Q: The target is the archaeal 50S ribosomal protein L30: MSKLVAVKVRGSIDANQKVKKTLQTLGLEKKNQARVMEDTDSNKGNMQQAKDYIAYGEVSDDFAEEIGEVGETVSLSPPSGGFKSTKRQYHQGGSLGNRDDMESLLKKMN

The starting antibody Fv, numbered sequentially along each chain, is: VH: EVQLVESGGGLVQPGGSLRLSCAASGYKFKRYAIHWVRQAPGKGLEWIGGIFPSLGLKIFSPKFKGRFTISADTSKNTAYLQMNSLRAEDTAVYYCARQGVHHGFDYWGQGTLVTVSS VL: DIQMTQSPSSLSASVGDRVTITCRASSSDGDIDVHWYQQKPGKAPKLLIYSNSNLESGVPSRFSGSRSGTDFTLTISSLQPEDFATYYCQQDEEGWTFGQGTKVEIK

This is the structural model for those sequences.
């Protein structure tokens, strides 16, 4: 079983209003806020709409429990050593978007 | 209601060690970072470091890294500050504080005094 | 780390005065937010304003906060006897560093 976790890694001052509304709905208005969600296609779709400002991906249920309850926003610290580029997608060598290593990223956010 | 209570302060010799405790109640301890902040007599607030208890994630001010360590015991809802190689300049009131979702420190303990003196 | 330079370091004021305290951040970029705290002698700090301008629950509306560029401001619109205290700003972007404090004293 898995959950989705998203973390805001980039400031959204420059975002268009649709993206700002999506971030507000996700509860991710400040950098380093994280939110646990059910692993559904609908929730993935919402995270995709904000992909240029967040890192997100699947985590195990056990790992998600250590972060927070489903639907709650928590505040994490900036990662040790910093993020990779916060202006490029993960598949391009950056931090943003859907990631297959979310547990590793979150462990560095101490 | 949220409460944080520091304990473990006292008189210690230079070069000594001391462990402070921050007992938390009234909220889900695992879900909020706890920070240590100190204040020397007549001086301002100085951030030491923090810990996110469930993941053990830590962040330190560079000034304190190496001499001080932070830990948490989620079964006891308690955070700890281990201070080693203490110096007279470490004399201060030590507070623990909870980091809110907005990153502000929304709840503070009343502090515990550490005096480093011969 | 981002340094917060707080001014003035102290001020004297009378009940009813408008008081303004400023913190300047050493870096201009990013989503720096500032939190404001009040501390009375012998007491722990108390959060007043979070994220530049949001009043913490139970804080009187005479307190307000704002941001202009790298300048962050705490304003007390009409000073009350219980507001004589030391005020600290705190940034949350790189570390959790505090300004040096502003002591507000009775004139």
């Amino acid at each position: 079983m898995s959950k989705l976790v998203a973390v805001k890694v980039r400031g959204s001052i420059d975002a268009n209003q649709k993206v700002k509304k999506t971030l507000q709905t996700l509860g991710l208005e400040k950098k380093n806020q994280a939110r646990v969600m059910e692993d559904t296609d609908s929730n993935k779709g919402n995270m995709q709409q904000a992909k240029d400002y967040i890192a997100y991906g699947e985590v195990s249920d056990d790992f998600a429990e250590e972060i927070g309850e489903v639907g709650e926003t928590v505040s994490l610290s900036p990662p040790s050593g910093g993020f990779k580029s916060t202006k490029r997608q993960y598949h391009q060598g950056g931090s943003l978007g859907n990631r297959d290593d979310m547990e590793s990223l979150l462990k560095k956010m101490n | 209601e949220v409460q944080l209570v520091e304990s473990g302060g006292g008189l210690v010799q230079p070069g000594g060690s001391l462990r402070l405790s921050c007992a938390a109640s009234g909220y889900k301890f695992k879900r909020y970072a706890i920070h240590w902040v100190r204040q020397a007599p007549g001086k301002g607030l100085e951030w030491i470091g923090g810990i996110f208890p469930s993941l053990g994630l830590k962040i330190f001010s560079p000034k304190f890294k190496g001499r001080f360590t932070i830990s948490a015991d989620t079964s006891k809802n308690t955070a700890y500050l281990q201070m080693n190689s203490l110096r007279a300049e470490d004399t201060a009131v030590y507070y623990c504080a909870r980091q809110g979702v907005h990153h502000g420190f929304d709840y503070w303990g009343q502090g515990t005094l550490v005096t480093v003196s011969s | 780390d981002i340094q917060m330079t707080q001014s003035p370091s102290s001020l004297s004021a009378s009940v009813g005065d408008r008081v303004t305290i400023t913190c300047r951040a050493s870096s201009s970029d990013g989503d720096i937010d500032v939190h404001w705290y009040q501390q009375k002698p012998g007491k722990a700090p108390k959060l007043l304003i979070y994220s530049n301008s949001n009043l913490e629950s139970g804080v009187p509306s005479r307190f307000s906060g704002s941001r202009s560029g790298t300048d962050f401001t705490l304003t007390i619109s009409s000073l009350q006897p219980e507001d004589f205290a030391t005020y600290y700003c705190q940034q949350d972007e790189e570390g959790w560093t505090f300004g040096q404090g502003t002591k507000v004293e009775i004139k």

A: All structures and binding changes here are computed predictions, unconfirmed by measurement.

Q: What is the predicted binding consequence of heavy-chain K30M?

A: Decline. This CDR-H1 lysine forms a salt bridge with target E66. The variant cannot be placed reliably, but methionine has no charge, so losing that pairing is the likely cause.

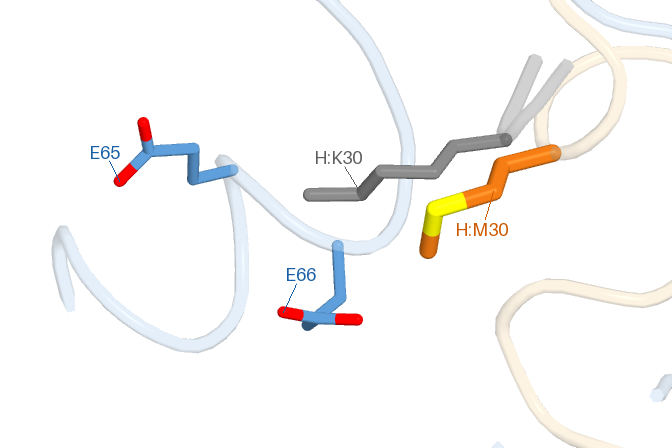
Heavy-chain K30M is shown near target E65 and E66, with the old side chain gray, the new one orange and target residues blue. Throughout, dashed lines are the polar contacts of just the one model drawn; only those that persist from model to model count as bonds in the text.

Q: Is binding better after heavy-chain F52H, or not?

A: Not. It is predicted to be far worse. The CDR-H2 phenylalanine rests against target L76. Histidine yields no dependable structure, though a smaller, more polar ring plausibly suits that hydrophobic neighbor poorly.

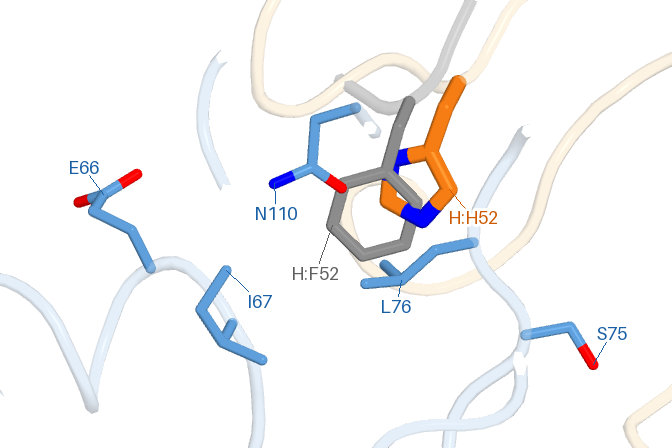
Heavy-chain F52H is shown with target I67, L76 and N110.

Q: What does heavy-chain R31Q+I59Q do to affinity?

A: It lowers predicted affinity. Heavy-chain R31 lies against target I67 and G68 and pairs with target E72, while heavy-chain I59 only grazes target S77, P78 and N110. The variant's placement is uncertain, and neither substitution can be blamed alone.

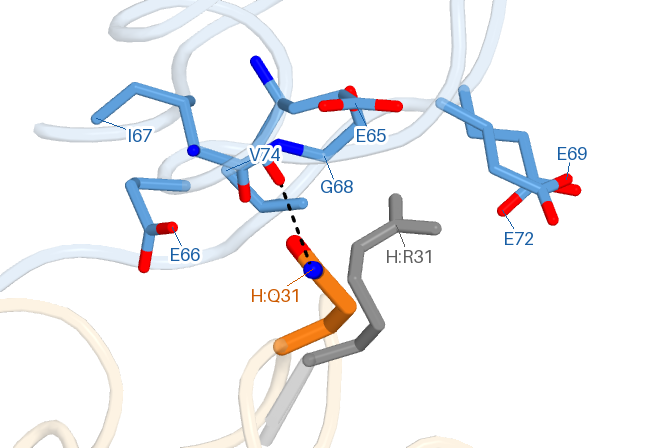
Heavy-chain R31Q is shown with target I67, G68 and E72.

Q: Does heavy-chain R31H weaken binding?

A: No, it strengthens predicted binding, and this design becomes the baseline. Histidine gives up the salt bridge to target E72, but stays against I67 and G68 and hydrogen-bonds to the backbone of E65. Heavy-chain K28 also gains packing with target E69. A compact hydrogen-bonding ring seems to fit here better than a long, charged side chain.

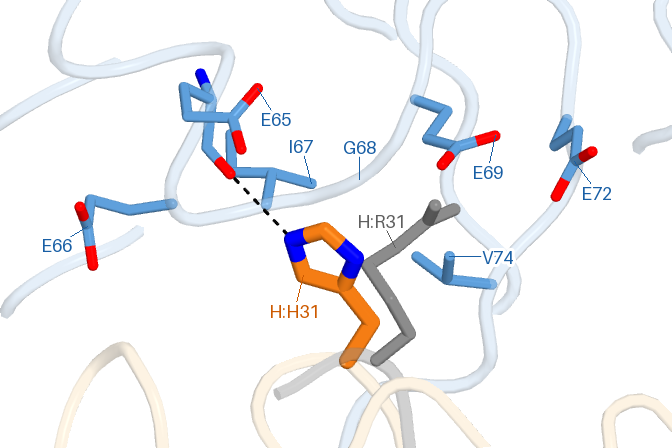
Heavy-chain R31H is shown with target E65, I67, G68 and E72.

Q: Briefly, what follows from heavy-chain F52P+K58S plus light-chain D33E?

A: A large decline in predicted binding. In the baseline, heavy-chain F52 contacts target L76, heavy-chain K58 brushes target N110, and light-chain D33 forms a salt bridge with target K30. No trustworthy structure emerges for the variant. Losing the aromatic ring may matter, but the three effects cannot be separated.

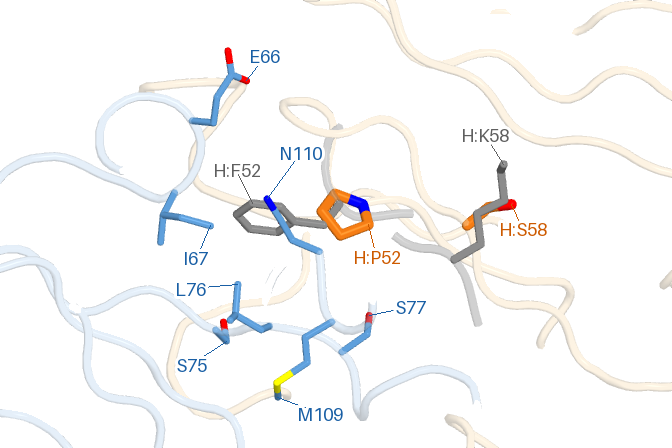
Heavy-chain F52P+K58S is shown with target L76 and N110.

Q: Is binding better after heavy-chain S54G?

A: Better, yes, as modelled, and the baseline takes it up. The CDR-H2 serine sits against target E66 and hydrogen-bonds to its backbone, whereas glycine hardly reaches it. However, heavy-chain H31 gains a hydrogen bond to the backbone of target G68, and heavy-chain F52 now meets target I67, though heavy-chain K28 loses its packing with target E69. Removing the side chain may let its neighbors settle closer.

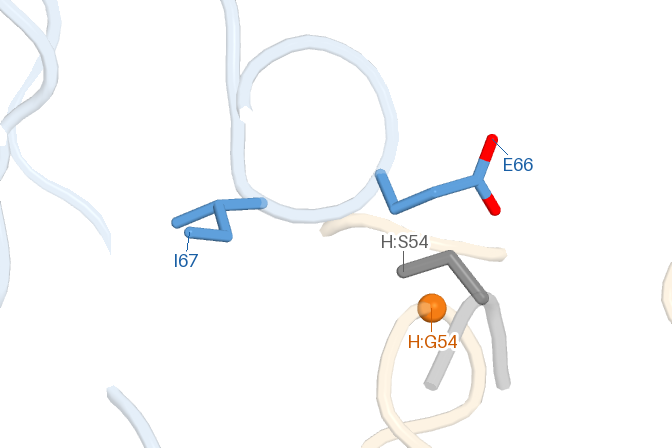
Heavy-chain S54G is shown with target E66 and I67.

Q: What does heavy-chain L57T do to affinity?

A: Nothing meaningful; computed affinity holds steady, and the baseline keeps leucine. Leucine contacts target L76, M109 and N110, while threonine contacts K107 and N110. Gains elsewhere, including a hydrogen bond from light-chain D31 to the backbone of target G11, may offset the lost hydrophobic contact.

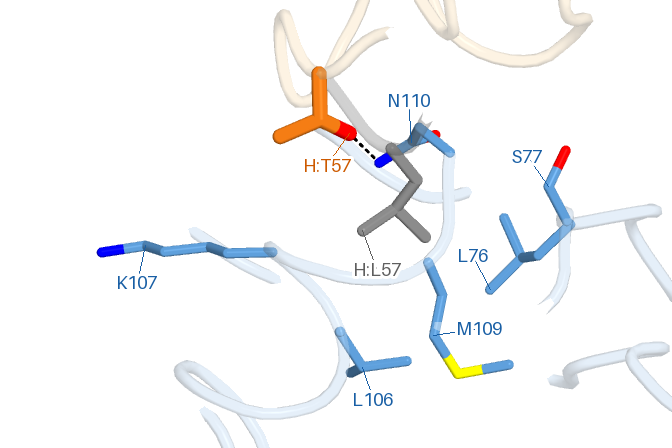
Heavy-chain L57T is shown with target L76, K107, M109 and N110.

Q: Does heavy-chain V101L+H102W plus light-chain G30S weaken binding?

A: No, binding is predicted to strengthen, and all three carry forward. In CDR-H3, leucine keeps valine's backbone hydrogen bond to target Q33 and contact with T73, adding packing against Q33 and V74. Tryptophan lies against target E29 and K30, where histidine only skimmed K30. Heavy-chain G100 gains a backbone hydrogen bond to target S75, while light-chain position 30 still just brushes target I13. The larger side chains probably cover this surface better, though no substitution is tested alone.

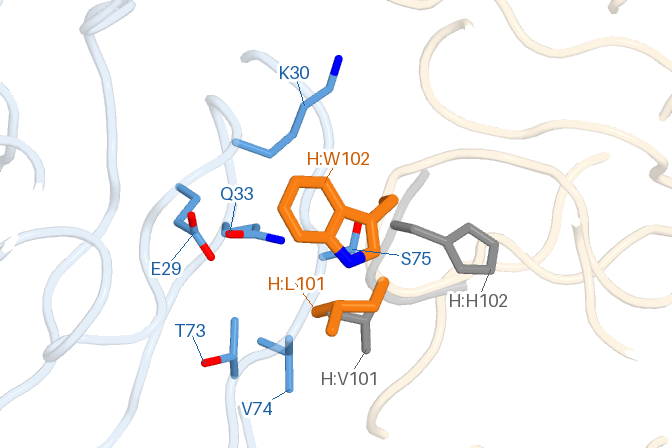
Heavy-chain V101L+H102W is shown with target E29, K30, Q33, T73 and V74.

Q: What is predicted for binding with heavy-chain K58T+G104E?

A: Improvement. Both join the baseline. Heavy-chain position 58 loses its backbone hydrogen bond to target N110, while neighboring heavy-chain L57 gains one. Heavy-chain L55 loses contact with target I67, and position 104 in CDR-H3 has no lasting target contact before or after. These contacts do not explain the gain.

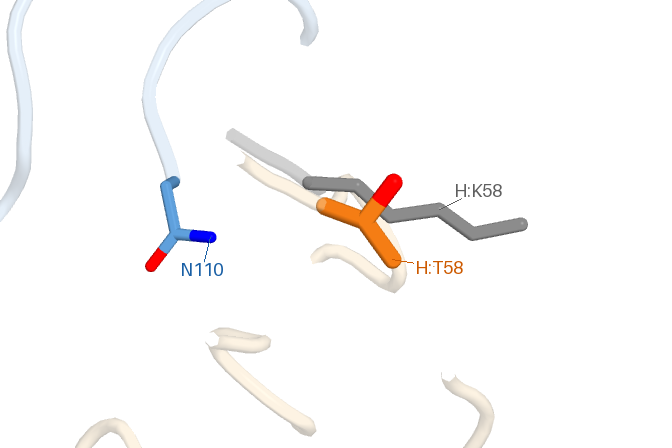
Heavy-chain K58T is shown with target N110.

Q: Is binding better after light-chain D31I, or not?

A: Not. The prediction is worse. This CDR-L1 aspartate lies against target K31 and forms a salt bridge with it. Isoleucine only grazes target G11 and K31, and presumably suffers for offering the lysine no opposite charge.

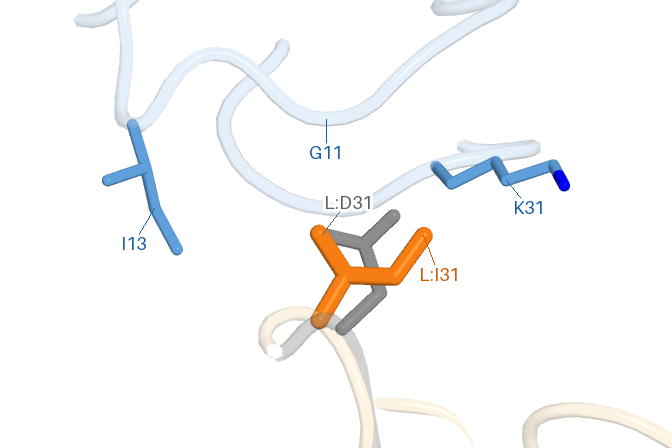
Light-chain D31I is shown with target G11, I13 and K31.

Q: What does light-chain D92Y do to affinity?

A: It lowers expected affinity. The CDR-L3 aspartate's salt bridge with target K30 gives way to a glancing tyrosine contact, and heavy-chain H103 also loses its packing against that lysine. A small acid appears to suit this spot better than a bulky, neutral ring.

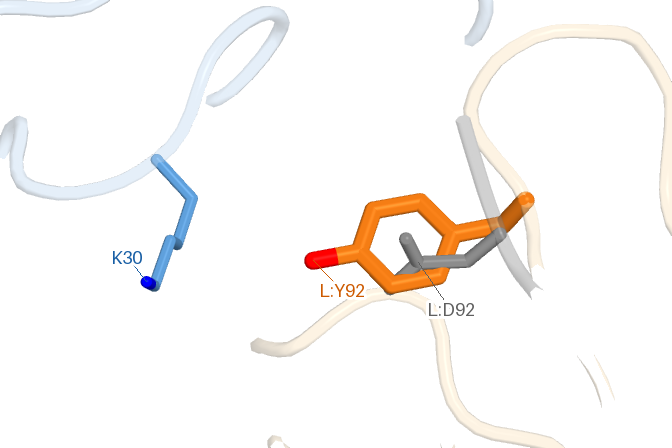
Light-chain D92Y is shown with target K30.

Q: Does heavy-chain F52L weaken binding?

A: Yes, it is predicted to. Phenylalanine spans target I67, L76 and N110, while leucine keeps only N110, adding a backbone hydrogen bond to it. Heavy-chain L55 regains target I67, but heavy-chain H31 loses its hydrogen bond to target G68. Hydrophobicity alone seems insufficient without the ring's size and shape.

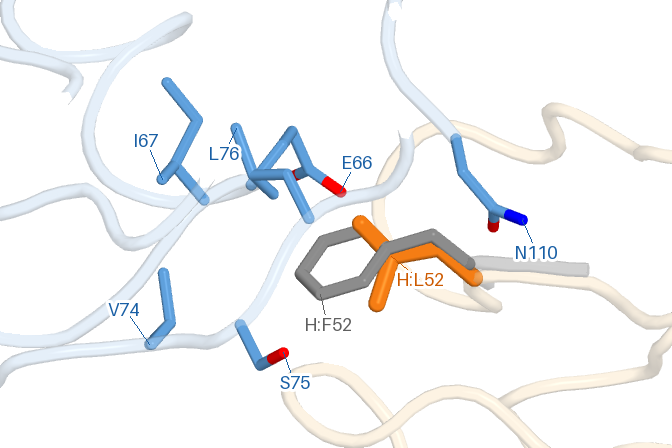
Heavy-chain F52L is shown with target I67, L76 and N110.

Q: What is the computed effect of heavy-chain I51F on binding?

A: Improvement. This design becomes the baseline. Neither side chain holds a contact with the target. Heavy-chain K30 and L55 gain packing against target E66, and heavy-chain F52 trades target I67 for S77, while hydrogen bonds to target G68 and N110 disappear. The ring may reshape CDR-H2 indirectly, but these mixed changes leave the cause unclear.

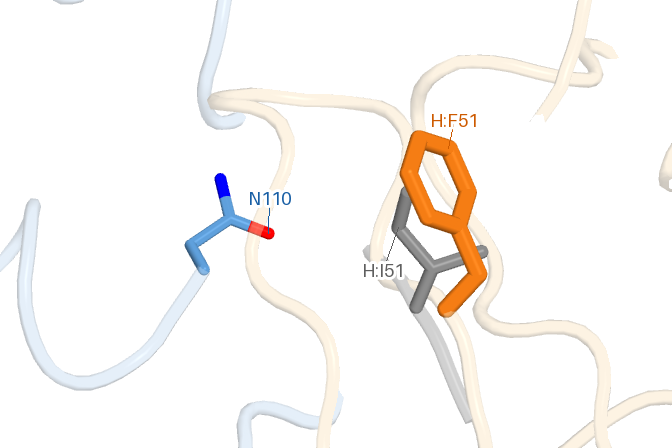
Heavy-chain I51F is shown with target N110.

Q: Is binding better after light-chain S30R?

A: Not better; it is predicted to be about the same, so serine stays. Serine scarcely reaches target I13, whereas arginine rests against it and forms a salt bridge with target D14. The cost of desolvating and ordering a flexible side chain may cancel those gains.

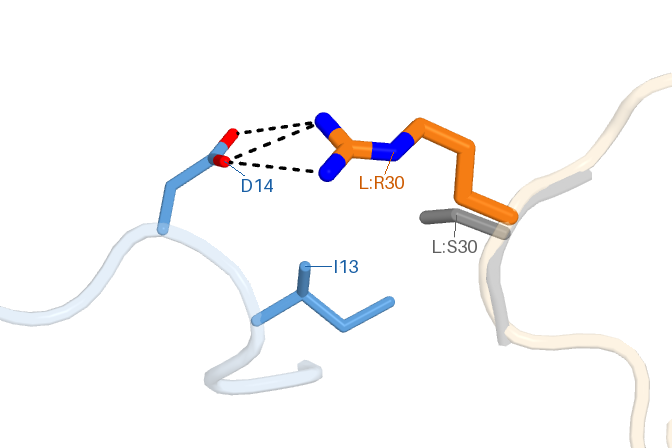
Light-chain S30R is shown with target I13 and D14.

Q: What does heavy-chain G54S do to affinity?

A: It lowers predicted affinity sharply. Glycine lightly touches target E66 and N110. The restored serine presses against N110 without recovering its earlier hydrogen bond. Heavy-chain F52 loses target N110, and heavy-chain H31 loses its hydrogen bond to target E65 and its packing with G68. This again suggests that a side chain here crowds out better contacts.

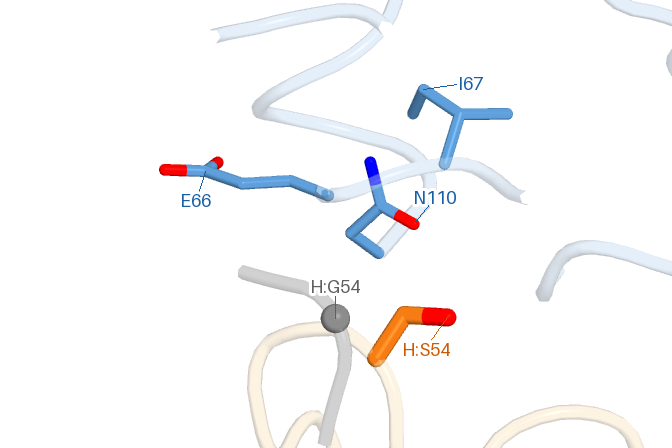
Heavy-chain G54S is shown with target E66, I67 and N110.

Q: Which design is best overall?

A: The one carrying heavy-chain R31H+I51F+S54G+K58T+V101L+H102W+G104E and light-chain G30S. It is predicted to bind far better than the start, with a confidently modelled interface.

Its sequence is: VH: EVQLVESGGGLVQPGGSLRLSCAASGYKFKHYAIHWVRQAPGKGLEWIGGFFPGLGLTIFSPKFKGRFTISADTSKNTAYLQMNSLRAEDTAVYYCARQGLWHEFDYWGQGTLVTVSS VL: DIQMTQSPSSLSASVGDRVTITCRASSSDSDIDVHWYQQKPGKAPKLLIYSNSNLESGVPSRFSGSRSGTDFTLTISSLQPEDFATYYCQQDEEGWTFGQGTKVEIK

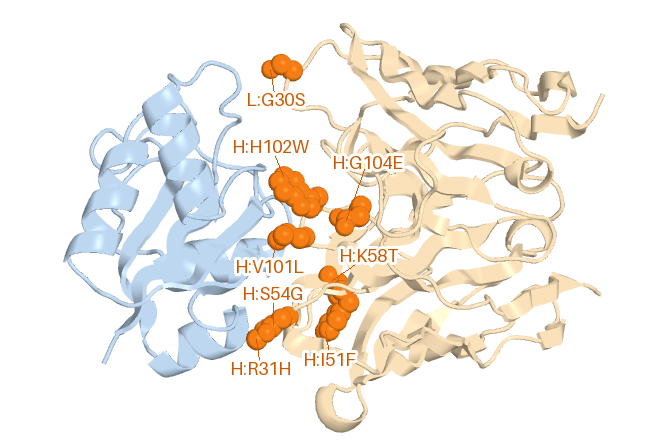
The final complex shows the target in pale blue and the binder in pale orange, with side chains that differ from the start as orange spheres.

Q: What does this target want from a binder?

A: The predictions favor matching two oppositely charged patches. Heavy-chain lysines K28 and K30 meet target E69 and E66. Light-chain acids D33 and D92 meet target K30, and light-chain D31 and E93 meet target K31.

They also favor close fit from the heavy chain: histidine at 31 against the target backbone, phenylalanine at 52 on target L76, and glycine at 54 to leave room. Heavy-chain L55 and L57 cover the target's C-terminal end, though threonine is tolerated at 57. In CDR-H3, Q99, G100 and H103 hydrogen-bond to target S75, while bulky heavy-chain L101 and W102, favored as part of a group, extend the packing. Heavy-chain F51 appears to help without steady target contact.

The predictions argue against replacing the salt bridges to target E66, K30 or K31 with neutral side chains, exchanging heavy-chain F52 for something smaller or more polar, or restoring serine at heavy-chain 54.